Researcher: The target is a DUF4258 domain-containing protein from Gordonia, possibly just one domain of it, and the binder is an antibody Fv.

Target: MATRGFWIGEIRASDGVARKLRTKHNLSVEEVRAACVPNQYDRAGWEVDEVHGERLLVETHDAVGWIRVILQPIDVEDGIWQLRTAWRRM

Starting Fv: VH: EVQLVESGGGLVQPGGSLRLSCAASGFTFTSYYDHWVRQAPGKGLEWVAKIKSSTGTTYYADSVKGRFTISADTSKNTAYLQMNSLRAEDTAVYYCSRSPRGGKPKGMDYWGQGTLVTVSS VL: DIQMTQSPSSLSASVGDRVTITCRASQDIYGLLAWYQQKPGKAPKLLIYSASNLQSGVPSRFSGSRSGTDFTLTISSLQPEDFATYYCQQDRPSYPATFGQGTKVEIK

Predicted structure:
Amino acid sequence: MATRGFWIGEIRASDGVARKLRTKHNLSVEEVRAACVPNQYDRAGWEVDEVHGERLLVETHDAVGWIRVILQPIDVEDGIWQLRTAWRRM
Amino acid sequence: EVQLVESGGGLVQPGGSLRLSCAASGFTFTSYYDHWVRQAPGKGLEWVAKIKSSTGTTYYADSVKGRFTISADTSKNTAYLQMNSLRAEDTAVYYCSRSPRGGKPKGMDYWGQGTLVTVSS
Amino acid sequence: DIQMTQSPSSLSASVGDRVTITCRASQDIYGLLAWYQQKPGKAPKLLIYSASNLQSGVPSRFSGSRSGTDFTLTISSLQPEDFATYYCQQDRPSYPATFGQGTKVEIK
Repeated sequence: MATRGFWIGEIRASDGVARKLRTKHNLSVEEVRAACVPNQYDRAGWEVDEVHGERLLVETHDAVGWIRVILQPIDVEDGIWQLRTAWRRM
Repeated sequence: EVQLVESGGGLVQPGGSLRLSCAASGFTFTSYYDHWVRQAPGKGLEWVAKIKSSTGTTYYADSVKGRFTISADTSKNTAYLQMNSLRAEDTAVYYCSRSPRGGKPKGMDYWGQGTLVTVSS
Repeated sequence: DIQMTQSPSSLSASVGDRVTITCRASQDIYGLLAWYQQKPGKAPKLLIYSASNLQSGVPSRFSGSRSGTDFTLTISSLQPEDFATYYCQQDRPSYPATFGQGTKVEIK
């Protein structure tokens, strides 16, 4: 696992990802932001994807339940991330 | 010893230009923002501009957009503020400051002693 | 732009008093707020970063707290050397930084 430092300060999402979360995962980008920002998560760690490079896997929760989030770096120094996907975990 | 030293202040007529410099020394970190912050006589602090060391991305206060340009020369460890179209309300002590990056922000913990800019006929 | 509304603009207090200064942000800045002390003729000095973290070398009588977009600086027992002006400042990434108007603390 990568040991590079990080923090989660801002999550950006495309309209396409926002639609996918709503339609396929019954989850809004706003729910993801509320559960992760700022640095509000239960665990997070770097994962390496041979196609997409380094990605952050985040485990967090809200009042409804557990949420898993995949973030891609935009600016790790400033804590800015691109949302790739998220789903509720049973 | 960690230092920031401002220079380039002085008296200038309205509509004129000045260039301020902020020379940095003794820093061991390479990810940071350089800031310019000004304080008019008897007034509070006003943030002016910042530049990110790693990308050169700049941000400006609305009061100076289009008139001031922040830049940096990383080989000289120096930041600059080019001030054009100066107005009487730009009269202030100008501080440079540096905030470290590479994690959760830790504020502006490094400051110079300031340089005075006076805009007067 | 993110506006910081700081209050009060000034106060007078005695040595030993508990002093509270507040700032409100016009939008969410998370916990990305710093507090500074400035004495006449000197550059500002960082006291608190990230809402509640005490800067190295700052006395423990200074503390910071956050509730939503409301932030508080507390001096638990005012000392003569605490005569100064205090500023809050937000530094949310991708935004221009913004200072509050300042609070002048006068010691009787």

What is the site like?

Modeller: It combines an aromatic loop with acidic residues on nearby strands and a helix. Structures and outcomes here all come from prediction, with nothing measured in an assay. Numbering is sequential along each chain.

Initially, heavy-chain K104 and P105 and light-chain L32 and P93 rest against target W7. Heavy-chain K52 forms salt bridges with target D75, E77 and D78. This design is our first reference.

Researcher: What about heavy-chain S31N with light-chain P93E and S94F?

Modeller: Predicted affinity decreases sharply. The CDR-L3 changes replace a proline touching target W7 and a serine hydrogen-bonded to target R12, but the mutant has no reliable pose to explain the loss.

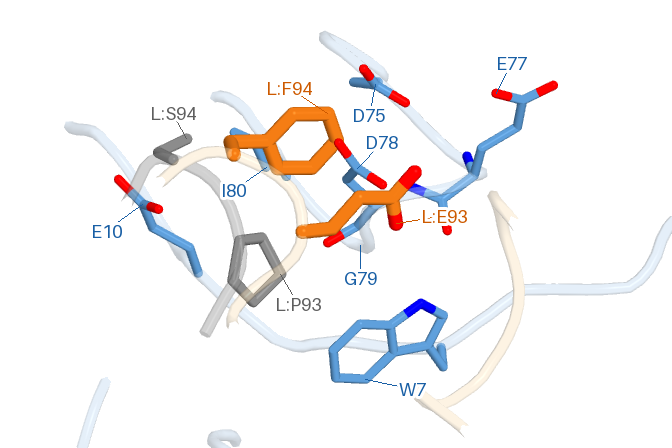
Light-chain P93E and S94F overlaid on the reference pose near target W7 and D78, with old side chains gray, new ones orange and target residues blue. In every panel, a dashed line is a polar contact in that particular model; some don't hold up in repeat predictions, and the text doesn't count them.

Researcher: And heavy-chain K104H with light-chain G31F?

Modeller: That outperforms in silico and becomes the reference. In CDR-L1, glycine made no steady contact, whereas phenylalanine covers target W7, I8, G9 and P38. The pose shifts, moving light-chain Y30 from target V37 and P38 to E10. Heavy-chain 104 and light-chain P93 both leave target W7. The new nonpolar packing plausibly helps, though neither change is isolated.

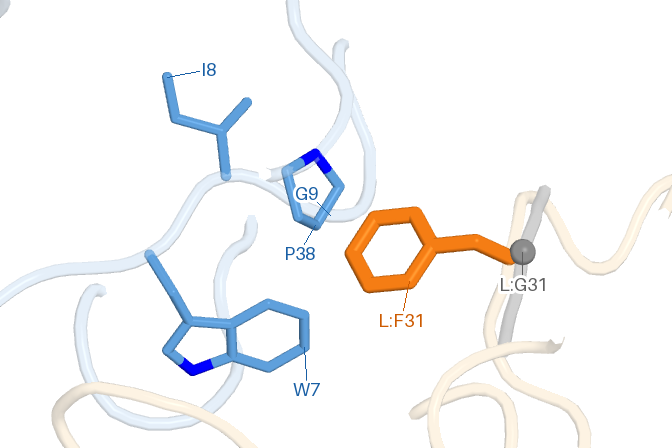
Light-chain G31F by target W7, I8, G9 and P38, with the old binder overlaid on the new pose.

Researcher: What does heavy-chain R101N do in CDR-H3?

Modeller: The predicted effect is negative. Arginine lies against target E77 and forms a salt bridge with D78, while the shorter, neutral asparagine hardly reaches either. A new salt bridge from heavy-chain K52 to target E77 apparently doesn't compensate.

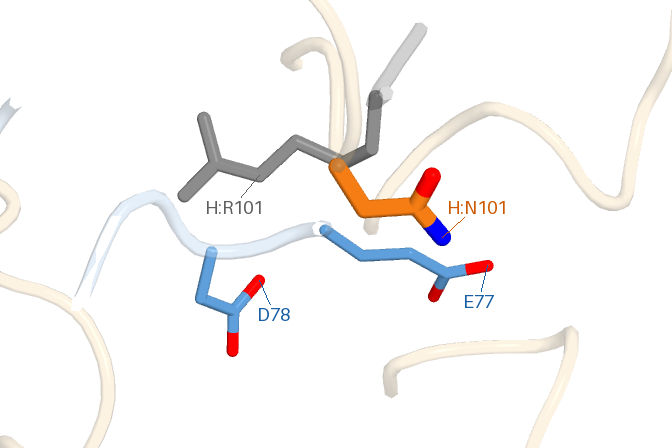
Heavy-chain R101N beside target E77 and D78.

Researcher: How about heavy-chain S31R with light-chain P93Y?

Modeller: It underperforms badly in silico. In the reference, the serine hydrogen-bonds to target E77 and the proline sits against target D78. Both replacements are bulkier, but without a dependable pose, crowding is only a guess.

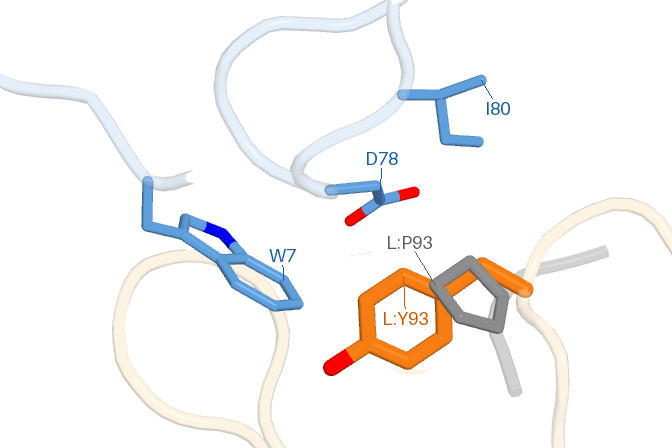
Light-chain P93Y near target W7, D78 and I80.

Researcher: And heavy-chain T30D, S53H and D109E?

Modeller: Predicted affinity increases, and all three carry forward in the reference. These positions, one in each heavy-chain CDR, make no steady target contact before or after, so the contacts leave the gain unexplained.

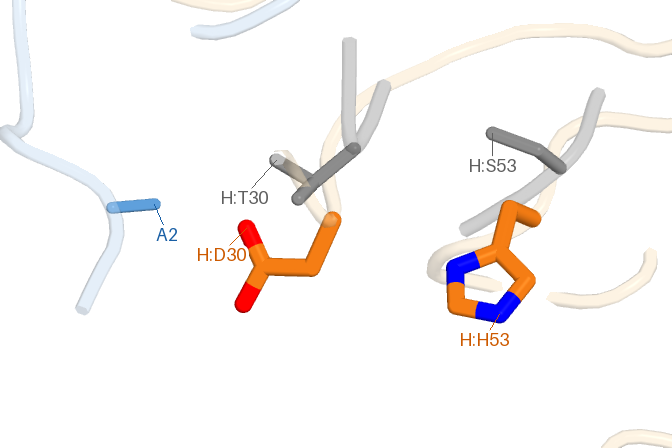
Heavy-chain T30D and S53H, with target A2.

Researcher: What about heavy-chain S31D and G103K with light-chain L32K?

Modeller: The predicted effect is strongly negative. Aspartate replaces the hydrogen bond to target E77 with a close like charge. Heavy-chain R101 loses its salt bridge to target D78, and light-chain R92 nears the positive target R12. The lysines add contacts, heavy-chain K103 with target G5 and light-chain K32 with target G9 and the D78 backbone, but repulsion may outweigh them.

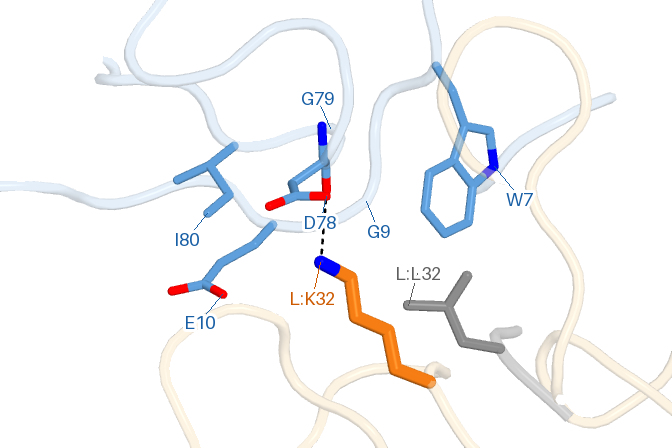
Light-chain L32K near target W7, G9 and D78.

Researcher: And light-chain P93L alone?

Modeller: Predicted affinity decreases. Leucine keeps the contact with target D78 and adds W7, so extra packing isn't enough. Proline's rigid ring may help shape CDR-L3, though the contacts don't show that.

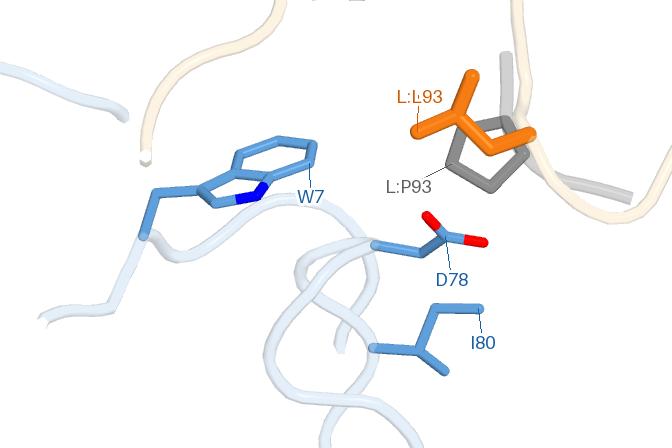
Light-chain P93L beside target W7, D78 and I80.

Researcher: How does heavy-chain S31R fare with light-chain F31S and R92T?

Modeller: It underperforms by a wide margin in silico. Light-chain S31 keeps only target P38 from the patch phenylalanine covered, and T92 drops the salt bridge to target E10. Those losses probably outweigh the salt bridge heavy-chain R31 gains with target E77.

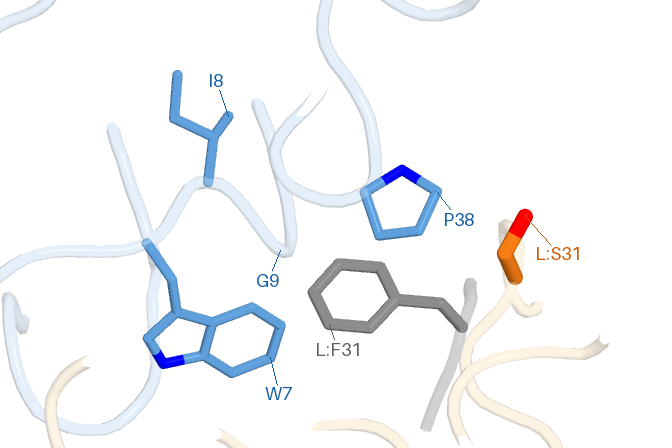
Light-chain F31S beside target W7, I8, G9 and P38.

Researcher: What about heavy-chain R101L with light-chain P93V?

Modeller: Predicted affinity is essentially unchanged, so the reference stays. Leucine still touches target E77 but cannot form a salt bridge with D78. Valine adds packing against target W7, and heavy-chain K52 pairs with target E77. Gains and losses may cancel.

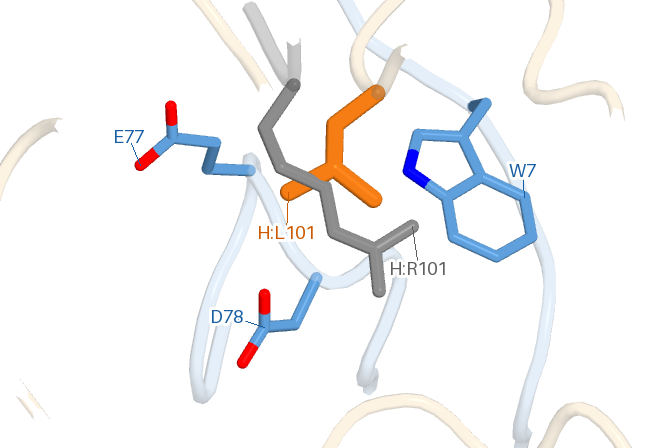
Heavy-chain R101L near target W7, E77 and D78.

Researcher: And heavy-chain K52Q with light-chain F31Y?

Modeller: Predicted affinity falls steeply. Glutamine removes the CDR-H2 charge that pairs with target D75 and D78, and tyrosine adds a hydroxyl to the ring covering the target's W7 loop. Either could hurt, and no trustworthy pose emerges to separate them.

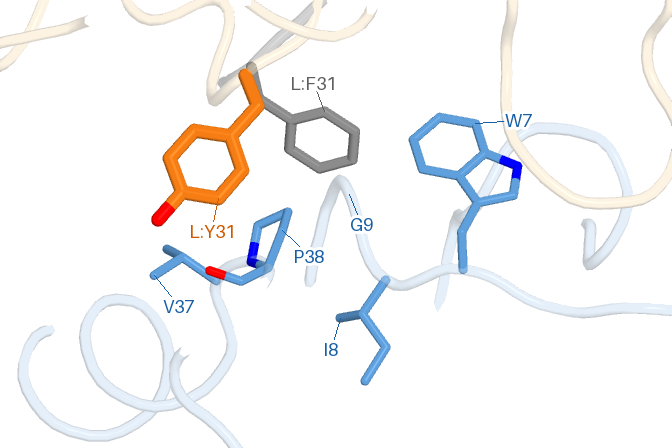
Light-chain F31Y overlaid on the reference pose near target W7, I8, G9 and P38.

Researcher: How about heavy-chain G103S and K106R with light-chain P93Y?

Modeller: The predicted effect is negative. Serine, like glycine, only grazes target F6 and W7, and position 106 stays out of steady contact. Tyrosine adds target W7 to the D78 contact, as leucine did there, again without a net benefit, though the cause isn't isolated.

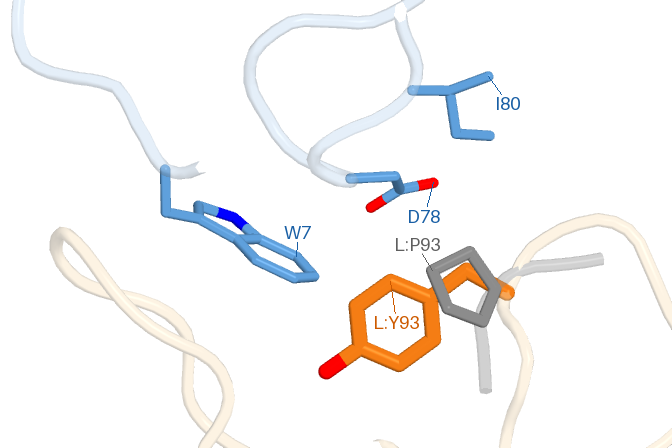
Light-chain P93Y beside target W7, D78 and I80.

Researcher: What does heavy-chain R101N do on the current reference?

Modeller: It outperforms in silico and becomes the reference. The salt bridge to target D78 goes, as does heavy-chain S31's hydrogen bond to target E77. In exchange, asparagine hydrogen-bonds to target D78 and the E77 backbone, and through its own backbone to target W7. This change hurt before heavy-chain T30D, S53H and D109E were present, so they may help position the loop for these bonds.

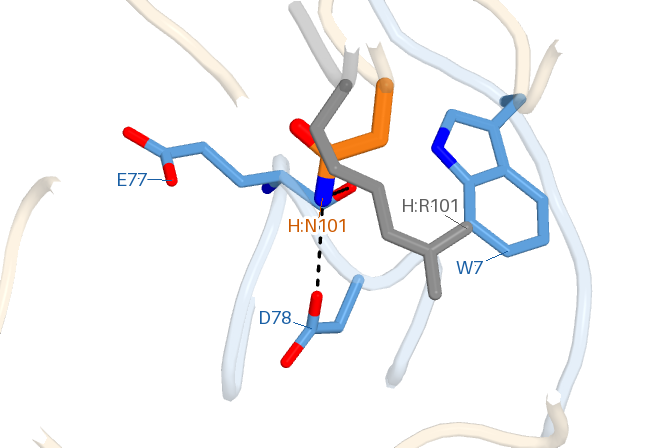
Heavy-chain R101N beside target W7, E77 and D78.

Researcher: And heavy-chain S99H with light-chain S52T?

Modeller: The predicted effect is neutral. Neither serine had a steady contact; histidine gains none, and the CDR-L2 threonine just brushes target V37 and Q40. As the pose shifts, light-chain F31 leaves target W7 and heavy-chain N101 loses its bond to the target E77 backbone, perhaps offset by new polar contacts to target E77 and E10.

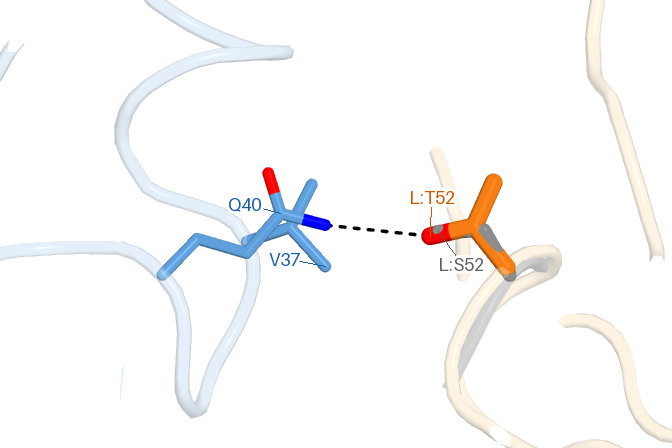
Light-chain S52T near target V37 and Q40, with the old binder overlaid on the new pose.

Researcher: What about those two plus light-chain Y95Q?

Modeller: It roughly matches the reference in silico. Position 95 has no steady contact either way. The pose moves, bringing light-chain Y30 and F31 onto target R33, while light-chain F31 and heavy-chain N101 lose target W7. That looks like an even trade.

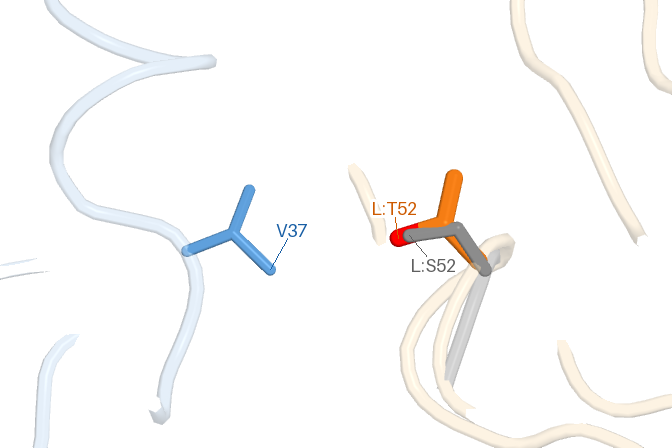
Light-chain S52T near target V37, with the old binder overlaid on the new pose.

Researcher: And light-chain S52T by itself?

Modeller: Predicted affinity holds about level. Neither serine nor threonine steadily touches the target, so the added methyl seems to matter little.

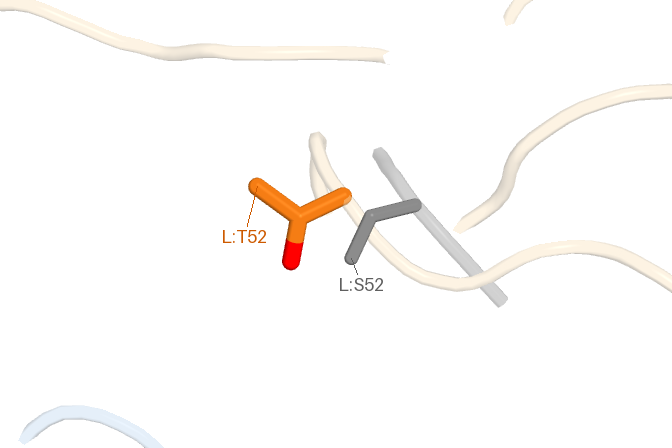
Light-chain S52T, with no target residue close enough to draw.

Researcher: How about light-chain S52T with Y95Q?

Modeller: Predicted affinity decreases, and the reference stays. Neither position makes steady contact, and heavy-chain S31 and G102 even gain hydrogen bonds to target E77 and W7, so contacts don't explain it. Since S52T alone is neutral, Y95Q is the likelier cause, although it is tolerated alongside heavy-chain S99H.

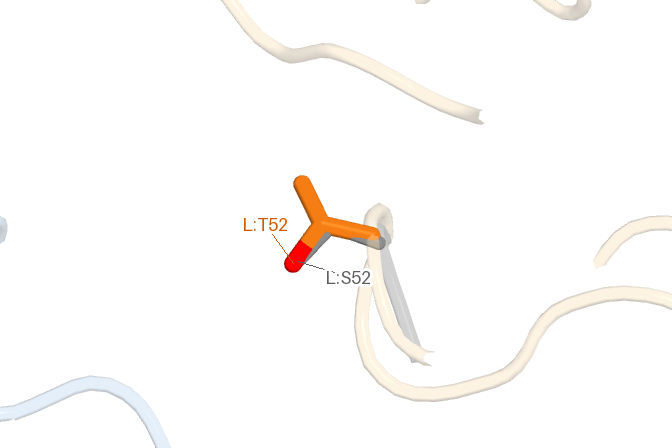
Light-chain S52T with the old binder overlaid on the new pose and no target residue close enough to draw.

Researcher: Which design is best overall?

Modeller: The one carrying heavy-chain T30D, S53H, R101N, K104H and D109E with light-chain G31F. It far outperforms the start in silico, with a moderately confident interface.

Final Fv: VH: EVQLVESGGGLVQPGGSLRLSCAASGFTFDSYYDHWVRQAPGKGLEWVAKIKHSTGTTYYADSVKGRFTISADTSKNTAYLQMNSLRAEDTAVYYCSRSPNGGHPKGMEYWGQGTLVTVSS VL: DIQMTQSPSSLSASVGDRVTITCRASQDIYFLLAWYQQKPGKAPKLLIYSASNLQSGVPSRFSGSRSGTDFTLTISSLQPEDFATYYCQQDRPSYPATFGQGTKVEIK

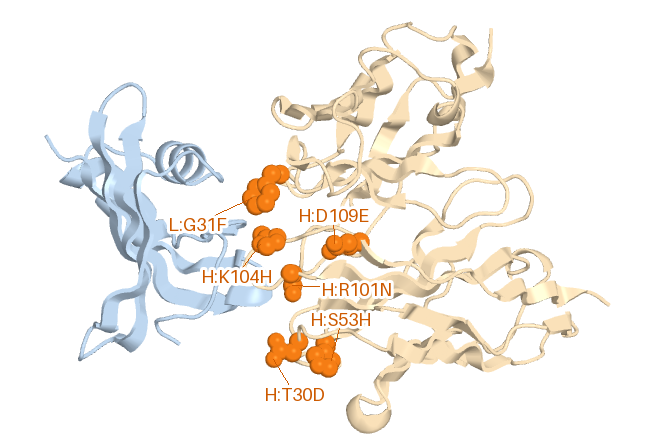
The final complex, with the target pale blue, the binder pale orange and side chains that differ from the start as orange spheres.

Researcher: So what does this target want from a binder?

Modeller: The predictions favor nonpolar cover for the target's W7 loop and P38: phenylalanine at light-chain 31, supported by light-chain Y30 and L32 and heavy-chain P105.

For target D75, E77 and D78, they favor a positive charge at heavy-chain K52 and hydrogen-bonding side chains at heavy-chain Y33, S54 and N101, with asparagine preferred only in the later background. Light-chain R92 supplies a positive partner for target E10.

They lean against an acid at heavy-chain 31 beside target E77, shrinking light-chain F31, neutralizing heavy-chain K52 or light-chain R92, and putting leucine or tyrosine at light-chain 93. Of those warnings, only light-chain P93L rests on a single change; the rest are inferred from combined mutants.